User: The target is a TetR-family transcriptional regulator from Melioribacter, possibly just one domain of it. I have its sequence and that of a 74-residue minibinder.

Target: MPRTKEQNEQIRARTKQLIIDKALALFSEKGFAATTVDDIAGSAGISKGLIYNYFDSKEAILDTLWSEVYKIAETIDAELKNLKSPYDKIRYFINFTFDFLVKNENFWKLYVSIALQPNMLKKTEHITFEISRKMMPKAFEIFKEAGFKNPTEEAYFFSTSLDGIALNYFFDKKNFPLDKMHKFLLDYYSEKSIRKRNRN

Starting binder: MSDAEKLFQRLYALMNLAFEAQESPNPEPYRGELERGMREAEREIAENPKISDGDRFGLRWYLSKVERQFRYTF

Folding the sequences together gives this model.
Amino acid sequence: MPRTKEQNEQIRARTKQLIIDKALALFSEKGFAATTVDDIAGSAGISKGLIYNYFDSKEAILDTLWSEVYKIAETIDAELKNLKSPYDKIRYFINFTFDFLVKNENFWKLYVSIALQPNMLKKTEHITFEISRKMMPKAFEIFKEAGFKNPTEEAYFFSTSLDGIALNYFFDKKNFPLDKMHKFLLDYYSEKSIRKRNRN
Amino acid sequence: MSDAEKLFQRLYALMNLAFEAQESPNPEPYRGELERGMREAEREIAENPKISDGDRFGLRWYLSKVERQFRYTF
């Protein structure tokens, strides 16, 4: 029996996602520069020609991975708009970050590997620009609304603390106390704790 | 376009220039324009009253990335 238009679209979407997932794993494991389309095809169990039905190059696959980052950022922005309290917004972002880290380890590894190589920073620059322009001002305003006297320094402390946690979790997933650090940050940034520190 | 957005676009142009310098076999011709551009941006971030404090934070954050890229080359 011939497949329906809807069934063909589902197969195409699954195949596209398979290619993206295998490419991400290879990029994170052996690096973007060392990964070939042949490697991706082999890992996905499909022909190189079939990959080219979906993507013109490995750079196009990387661009698709980064476009998903923009979609995630839009989702975060929409959720933050539904929250009234700056403390609820901070709590949401902590919870999102820890969930993202666990579910998207290969993506985080790839981002860090590119960010640490000066000749590779260009590939992530548009993300850095958009974060700086759209997210960092919002982060400042959230910390200002929460009552921090030094919202700039507190936003830096918050972001660097999350980066440090992510990095150390990546280096030693077996021994790093991720769940304890998650609970620690939730308490540290609870309304009660923030108000207590701001009285000083 | 707001003053903050104009300045973000100027910093983005400086970042692209910094990448061009990094890729050049002779980067020294880029140094003066990069240093001047970063210095002028830092002054405007600090002094322009039309830029909100939130945008100042975002602009300073991005300027720090431009400065880091400059130092990779120089």
């Amino acid at each position: 029996m011939p497949r329906t238009k809807e069934q063909n679209e589902q197969i195409r979407a699954r195949t596209k996602q398979l290619i993206i997932d295998k490419a991400l794993a290879l990029f994170s494991e052996k690096g973007f520069a060392a990964t070939t389309v042949d490697d991706i095809a082999g890992s996905a169990g499909i022909s190189k020609g079939l990959i080219y039905n979906y993507f013109d190059s490995k750079e196009a696959i990387l661009d698709t991975l980064w476009s998903e980052v923009y979609k995630i950022a839009e989702t975060i922005d929409a959720e933050l708009k539904n929250l009234k309290s700056p403390y609820d917004k901070i709590r949401y972002f902590i919870n999102f970050t820890f969930d993202f880290l666990v579910k998207n380890e290969n993506f985080w590894k790839l981002y860090v590997s590119i960010a640490l190589q000066p000749n590779m920073l260009k590939k992530t620059e548009h993300i850095t620009f958009e974060i700086s322009r759209k997210m960092m001002p919002k982060a400042f305003e959230i910390f200002k609304e929460a009552g921090f006297k030094n919202p700039t320094e507190e936003a830096y402390f918050f972001s660097t603390s999350l980066d440090g946690i992510a990095l150390n979790y990546f280096f030693d997933k077996k021994n790093f106390p991720l769940d304890k650090m998650h609970k620690f940050l939730l308490d540290y940034y609870s309304e009660k704790s923030i108000r207590k520190r701001n009285r000083n | 376009m707001s003053d903050a957005e104009k300045l973000f676009q100027r910093l983005y142009a400086l970042m692209n220039l910094a990448f061009e310098a990094q890729e050049s076999p002779n980067p020294e011709p880029y140094r003066g324009e990069l240093e001047r551009g970063m210095r002028e941006a830092e002054r405007e971030i600090a002094e322009n009253p039309k830029i909100s404090d939130g945008d100042r934070f975002g602009l300073r954050w991005y300027l720090s990335k431009v400065e880091r890229q400059f130092r990779y080359t120089f």

Where is the site?

Advisor: It is a helical surface running from the target's Pro118 to Ser159, with hydrophobic residues such as Phe129, Met136 and Phe140 among charged ones such as Lys122, Glu125 and Arg133. The binder meets it with helices 1 and 3. All structures and binding outcomes here are computed, and none has been measured.

User: Is the binder replacement Gly54→Tyr predicted to gain affinity?

Advisor: No, predicted affinity drops sharply. Gly54, in helix 3, just grazes the target's Pro137, Phe140 and Glu141, and with tyrosine there is no reliable model of the complex. The helix probably lies too close to the target to admit a ring.

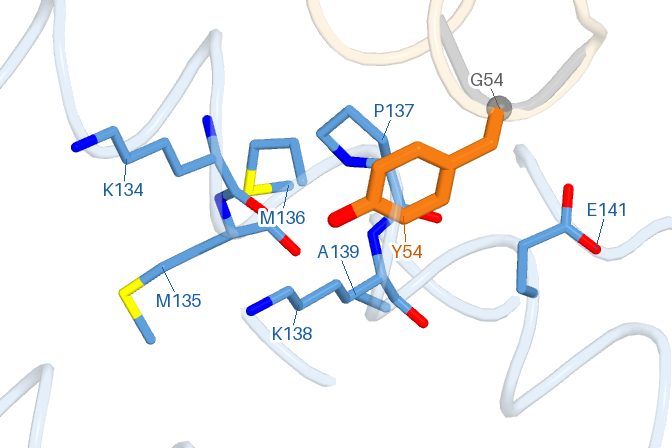
Gly54→Tyr is overlaid on the earlier pose near Pro137 and Glu141, with the old residue gray, the new one orange and the target blue. Here and below, any dashes link polar atoms that lie close in one sampled model; the text counts only contacts that most of the models share.

User: How does Asp53→Val stack up against the best design so far?

Advisor: Far behind it in predicted binding. Asp53, in helix 3, rests against the target's Phe140, while the valine candidate finds no dependable pose. Valine removes a negative charge near the target's Lys144 and is less suited to helices, and either could matter.

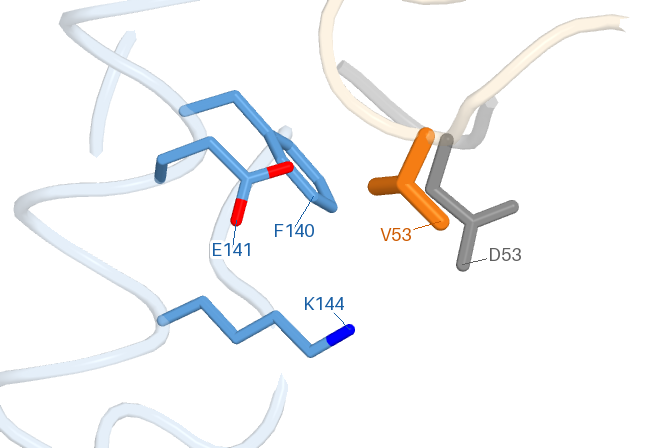
Asp53→Val is overlaid on the earlier pose beside the target's Phe140, Glu141 and Lys144.

User: True or false: Phe8→Leu binds less tightly than the best design so far.

Advisor: True, it is predicted to bind much less tightly. Phe8, in helix 1, lies against the target's Phe129, Ser132 and Arg133. Leucine leaves the docking uncertain, which suggests that this patch needs a broad, flat ring and not merely something hydrophobic.

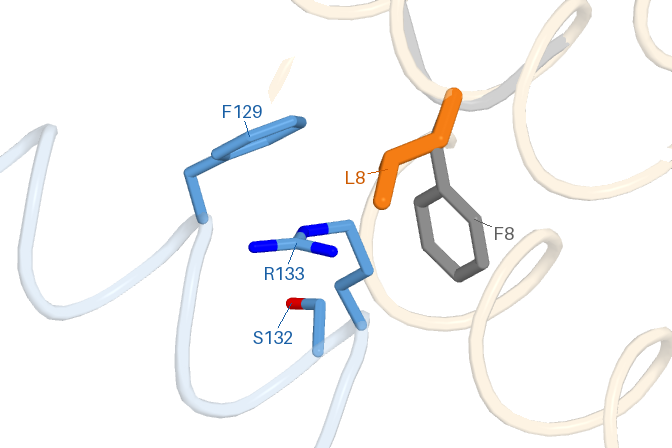
Phe8→Leu is placed on the earlier pose with the target's Phe129, Ser132 and Arg133.

User: Would Phe8→Pro/Gln22→Arg/Phe57→Leu be a step backward?

Advisor: Yes, modelled binding worsens greatly, and no convincing complex emerges. Proline removes the ring at position 8 and may disrupt helix 1. Arginine adds charge where Gln22 meets the target's Pro118, and leucine shrinks Phe57, which spans the target's Met136, Phe140, Thr152, Ala155 and Tyr156. The blame cannot be divided among them.

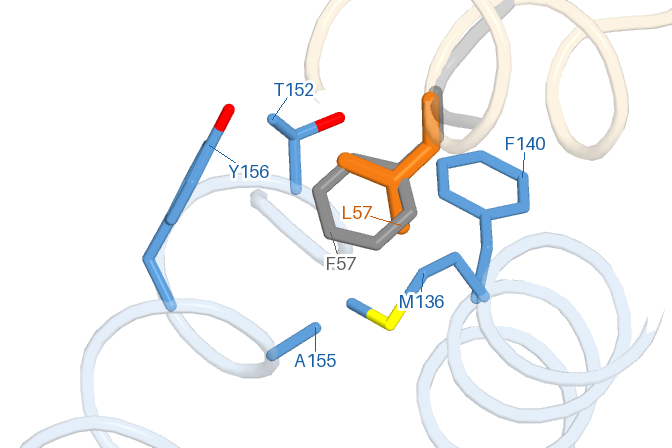
Phe57→Leu is laid onto the earlier pose among the target's Met136, Phe140 and Tyr156.

User: How does Phe19→His affect the thermodynamic favourability of binding?

Advisor: It is essentially unaffected in the prediction. Phe19, in helix 1, touches the target's Leu121, Lys122 and Glu125. Histidine keeps Leu121 and Lys122 but loses Glu125, and the binder's Lys65 leaves the target's Thr128. A smaller, more polar ring seems adequate here, but the starting design remains the best so far.

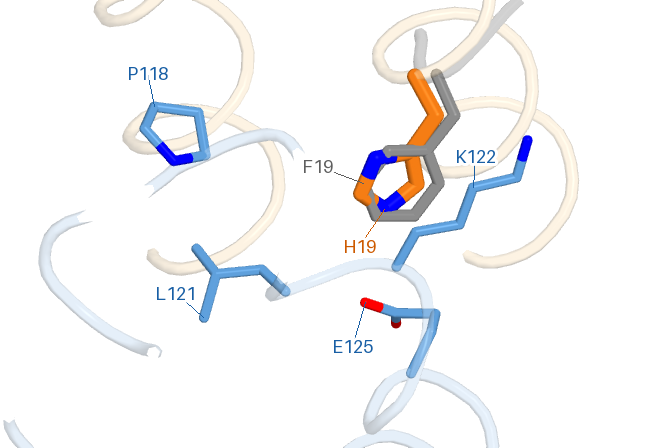
Phe19→His is shown with the target's Leu121, Lys122 and Glu125.

User: Does Glu23→His/Gly54→Ala/Asp55→Ser bring a gain in affinity?

Advisor: No, computed affinity falls a long way, with no trustworthy pose. Histidine replaces the helix 1 carboxylate that forms a salt bridge with the target's Lys122. Alanine adds a methyl group at position 54, and serine removes a charge near the target's Pro137. This candidate alone cannot show which matters.

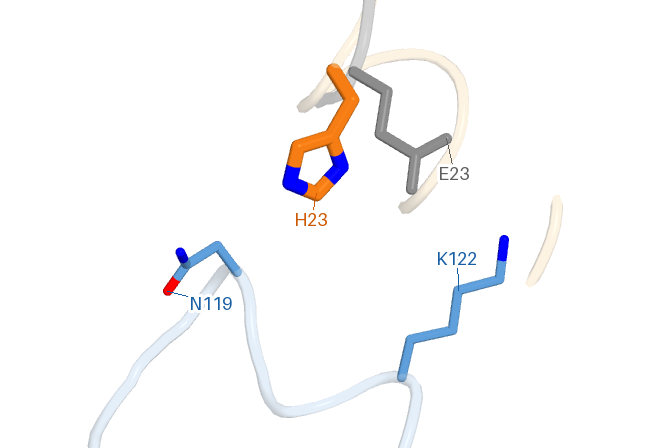
Glu23→His is superimposed on the earlier pose near the target's Asn119 and Lys122.

User: Where does Asp55→Gln stand against the best design so far?

Advisor: Far behind on predicted binding, without a reliable docking. Asp55, in helix 3, only brushes the target's Pro137, so its contacts do not explain the loss.

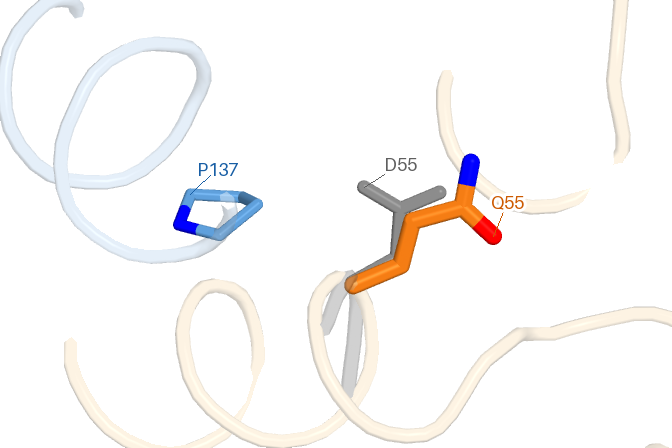
Asp55→Gln is overlaid on the earlier pose next to the target's Pro137.

User: True or false: Asp55→Ser by itself weakens binding.

Advisor: True, predicted binding is far weaker, and the pose is again uncertain. Both a longer and a shorter neutral residue fare badly near the target's Pro137, so the aspartate's charge may matter, perhaps within the binder's own fold. Serine alone could also account for the earlier triple's result, which leaves Glu23→His and Gly54→Ala unjudged.

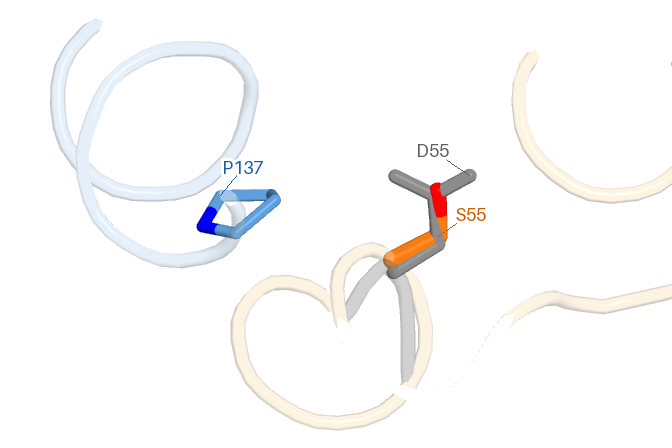
Asp55→Ser is set on the earlier pose beside the target's Pro137.

User: Would Gly58→Met set the binder back?

Advisor: Yes, expected binding is much worse. Gly58 sits a helical turn beyond Gly54, lightly touching the target's Ser132, Met136 and Pro137. Methionine yields no credible complex, probably because even a flexible side chain has nowhere to go between the helices.

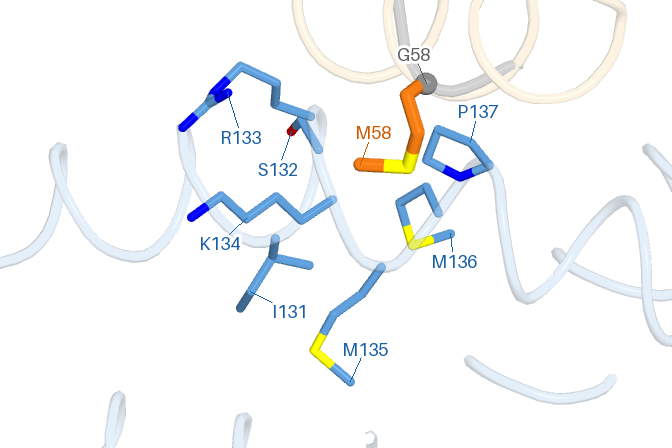
Gly58→Met is laid onto the earlier pose against the target's Ser132, Met136 and Pro137.

User: What does Tyr12→Leu/Phe19→Ile/Tyr62→Phe do to the favourability of binding?

Advisor: It goes down steeply in the prediction, and the docking becomes unreliable. Helix 1 loses the rings that meet the target's Phe129 (Tyr12) and Leu121, Lys122 and Glu125 (Phe19). In helix 3, Tyr62 loses the hydroxyl suited to its hydrogen bond with the target's Glu125. Any of these could contribute.

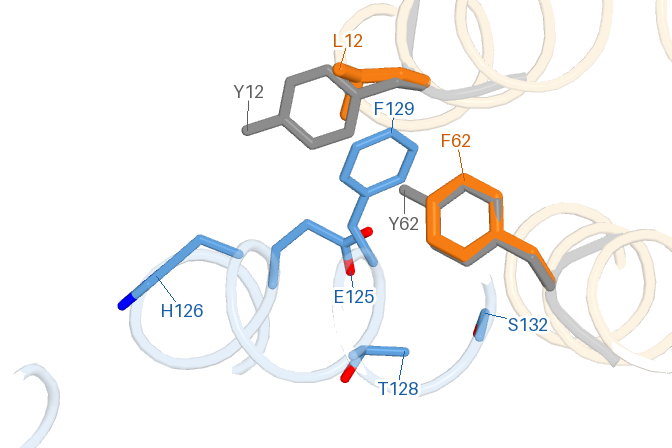
Tyr62→Phe and Tyr12→Leu are overlaid on the earlier pose near the target's Glu125 and Phe129.

User: Is Gly54→Leu a gain-of-affinity replacement?

Advisor: No, it greatly reduces predicted affinity. Like tyrosine, leucine gives no dependable pose where glycine skims the target's Pro137, Phe140 and Glu141. That both an aromatic and an aliphatic side chain fare so poorly points to a lack of room.

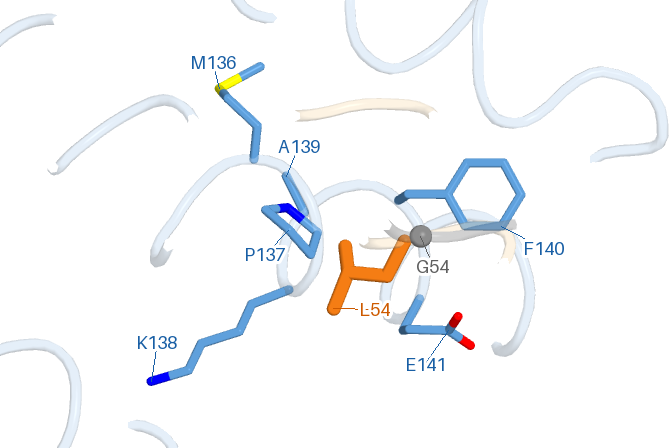
Gly54→Leu is placed on the earlier pose by the target's Pro137, Phe140 and Glu141.

User: How does Tyr62→Phe alone compare with the best design so far?

Advisor: It falls far behind in modelled binding. Tyr62 hydrogen-bonds to the target's Glu125 and nestles against Thr128, Phe129 and Ser132. With phenylalanine the binder shifts, and the ring meets the target's Phe171 instead. The binder's Glu23, Phe57 and Trp61 also lose the target's Lys122, Phe140 and Tyr156, respectively. Only a hydroxyl is removed, so its hydrogen bond probably helps hold the whole binder in register.

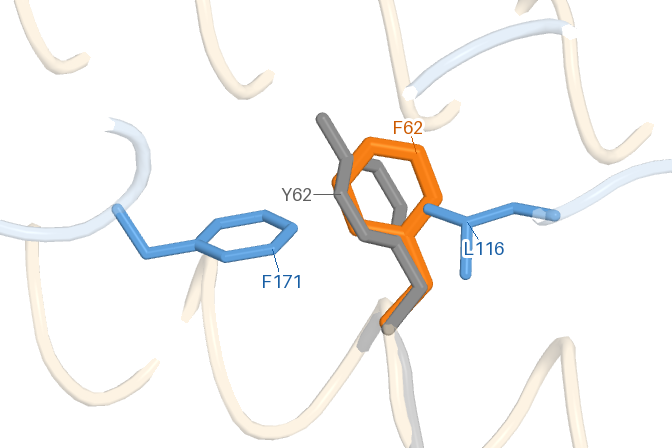
Tyr62→Phe is shown near the target's Leu116 and Phe171, with the old binder laid onto the new pose.

User: True or false: Tyr72→Phe loosens binding.

Advisor: False; predicted binding is roughly equal. At the end of helix 3, either ring lies against the target's Pro118 and Leu121. These partners are nonpolar, so this hydroxyl appears dispensable. The starting design is still the best so far.

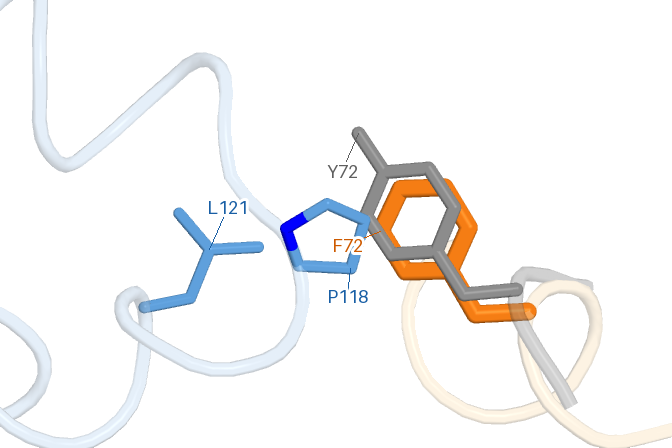
Tyr72→Phe is shown with the target's Pro118 and Leu121.

User: Would Phe19→Gln/Phe57→Leu/Trp61→Tyr be a step backward?

Advisor: Yes, predicted binding worsens. Gln19 keeps only the target's Lys122. Leu57 holds Met136, Phe140 and Tyr156 but no longer reaches Thr152 or Ala155, and Tyr61 keeps Ser132 and Met136 but loses Tyr156. The binder's Tyr72 also leaves the target's Leu121. Thinner packing overall is the likely cause, though no single replacement is isolated.

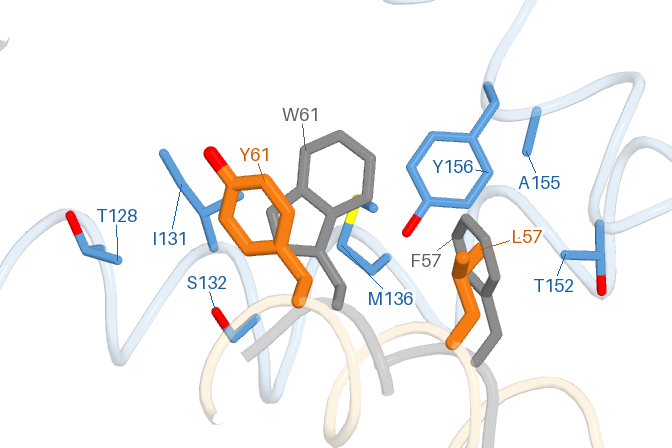
Phe57→Leu and Trp61→Tyr are shown near the target's Ser132, Met136 and Tyr156.

User: How is the favourability of binding affected by Phe8→Trp?

Advisor: It goes up in the prediction, making this the best design so far. Tryptophan meets the same target residues, Phe129, Ser132 and Arg133, and its broader ring plausibly covers them better, consistent with leucine's poor showing. Elsewhere, the binder's Tyr12 gains the target's His126, while Asp53 and Lys65 form salt bridges with the target's Lys144 and Glu125. Tyr62 and Lys65 both lose the target's Thr128, and Tyr62 loses Ser132 too. Some of the benefit may come from this resettling.

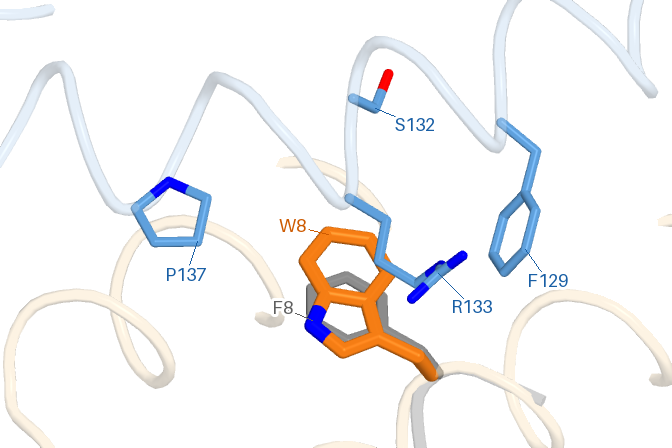
Phe8→Trp is shown against the target's Phe129, Ser132 and Arg133.

User: With Trp8 carried forward, does Gln22→Ile gain affinity?

Advisor: No, computed affinity is about unchanged. In this design Gln22, in helix 1, is only marginally in touch with the target's Pro118 and Asn119. Isoleucine settles against Pro118, but this contact at the rim seems to add little, so glutamine stays.

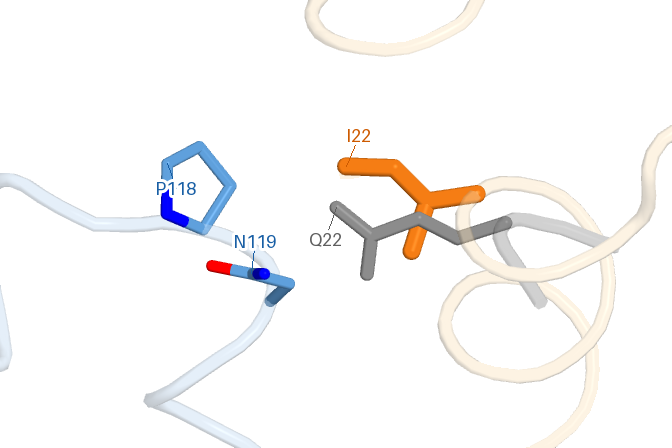
Gln22→Ile is shown beside the target's Pro118 and Asn119.

User: How does Glu5→Asp/Lys65→Arg/Tyr72→Phe stack up against the best design so far?

Advisor: Ahead of it in predicted binding, so all three are carried forward. The shorter Asp5, in helix 1, gives up the salt bridge to the target's Arg133 and hardly reaches it. Arg65 keeps the bridge to the target's Glu125, and Phe72 stays on Pro118. Arginine's guanidinium may pair better with the carboxylate, but the contacts do not explain the gain, and no one replacement can take the credit.

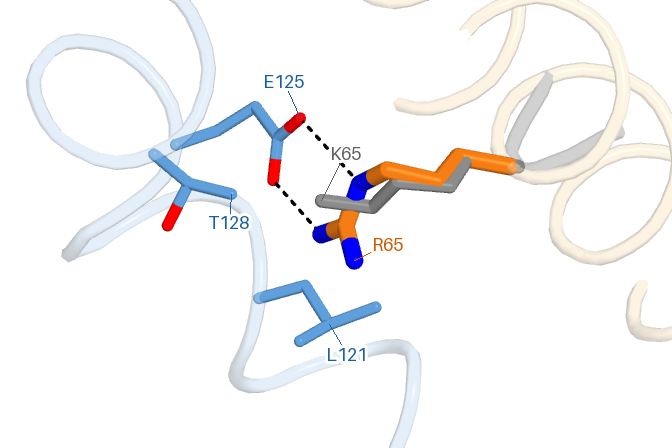
Lys65→Arg is shown with the target's Leu121, Glu125 and Thr128.

User: True or false: Glu23→Asp/Gly58→Val/Arg65→Gln binds less tightly than the best design so far.

Advisor: True, it is expected to bind far less tightly, and no reliable pose appears. Aspartate shortens the side chain paired with the target's Lys122, and glutamine removes the charge paired with Glu125. Valine adds bulk near the target's Met136 and Pro137. Crowding would fit the methionine result at position 58, but the effects cannot be separated.

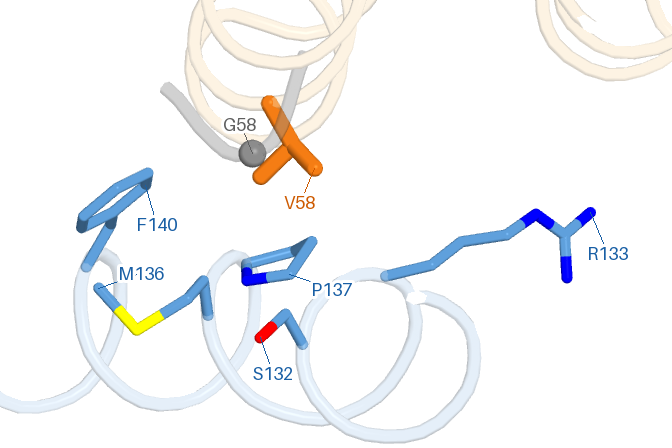
Gly58→Val is overlaid on the earlier pose near the target's Ser132, Met136 and Pro137.

User: Which design is best overall?

Advisor: The one carrying Glu5→Asp/Phe8→Trp/Lys65→Arg/Tyr72→Phe. It is predicted to bind far better than the start, with a confidently modelled interface.

Final binder: MSDADKLWQRLYALMNLAFEAQESPNPEPYRGELERGMREAEREIAENPKISDGDRFGLRWYLSRVERQFRFTF

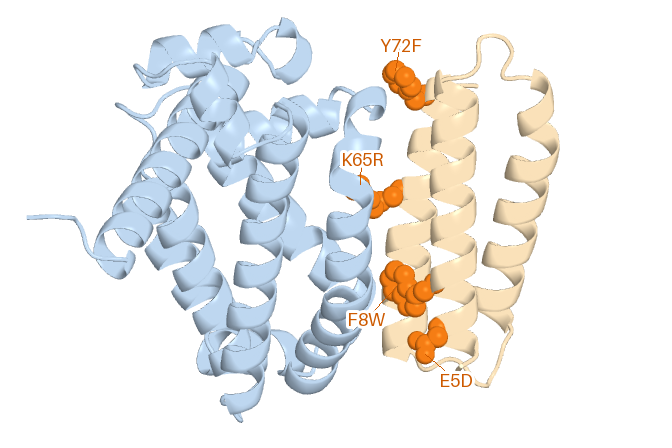
The final complex shows the target in pale blue, the binder in pale orange and the side chains that differ from the start as orange spheres.

User: What does this target want from a binder?

Advisor: The predictions favor a large aromatic at binder position 8, with tryptophan the best tried, against the target's Phe129, Ser132 and Arg133. They also favor tyrosine at 62, hydrogen-bonded to the target's Glu125. The binder's Phe57 and Trp61 cover the patch around the target's Met136 and Tyr156, and Tyr12 meets Phe129, though these were changed only in combinations.

Glycine is favored at binder positions 54 and 58, apparently to let helix 3 lie close, and the backbone of Gly54 ends up hydrogen-bonded to the target's Glu141. Aspartate is preferred at 53, opposite the target's Lys144, and at 55, for reasons the contacts leave open. The best design also pairs its Glu23 with the target's Lys122 and its Arg65 with Glu125. There is more latitude at 19, 22 and 72, where histidine, isoleucine and phenylalanine respectively make little predicted difference.

The predictions argue against bulk at binder position 54 or 58, losing the ring at 8 or the hydroxyl at 62, neutralizing Asp53 or Asp55, and shrinking several interface aromatics at once.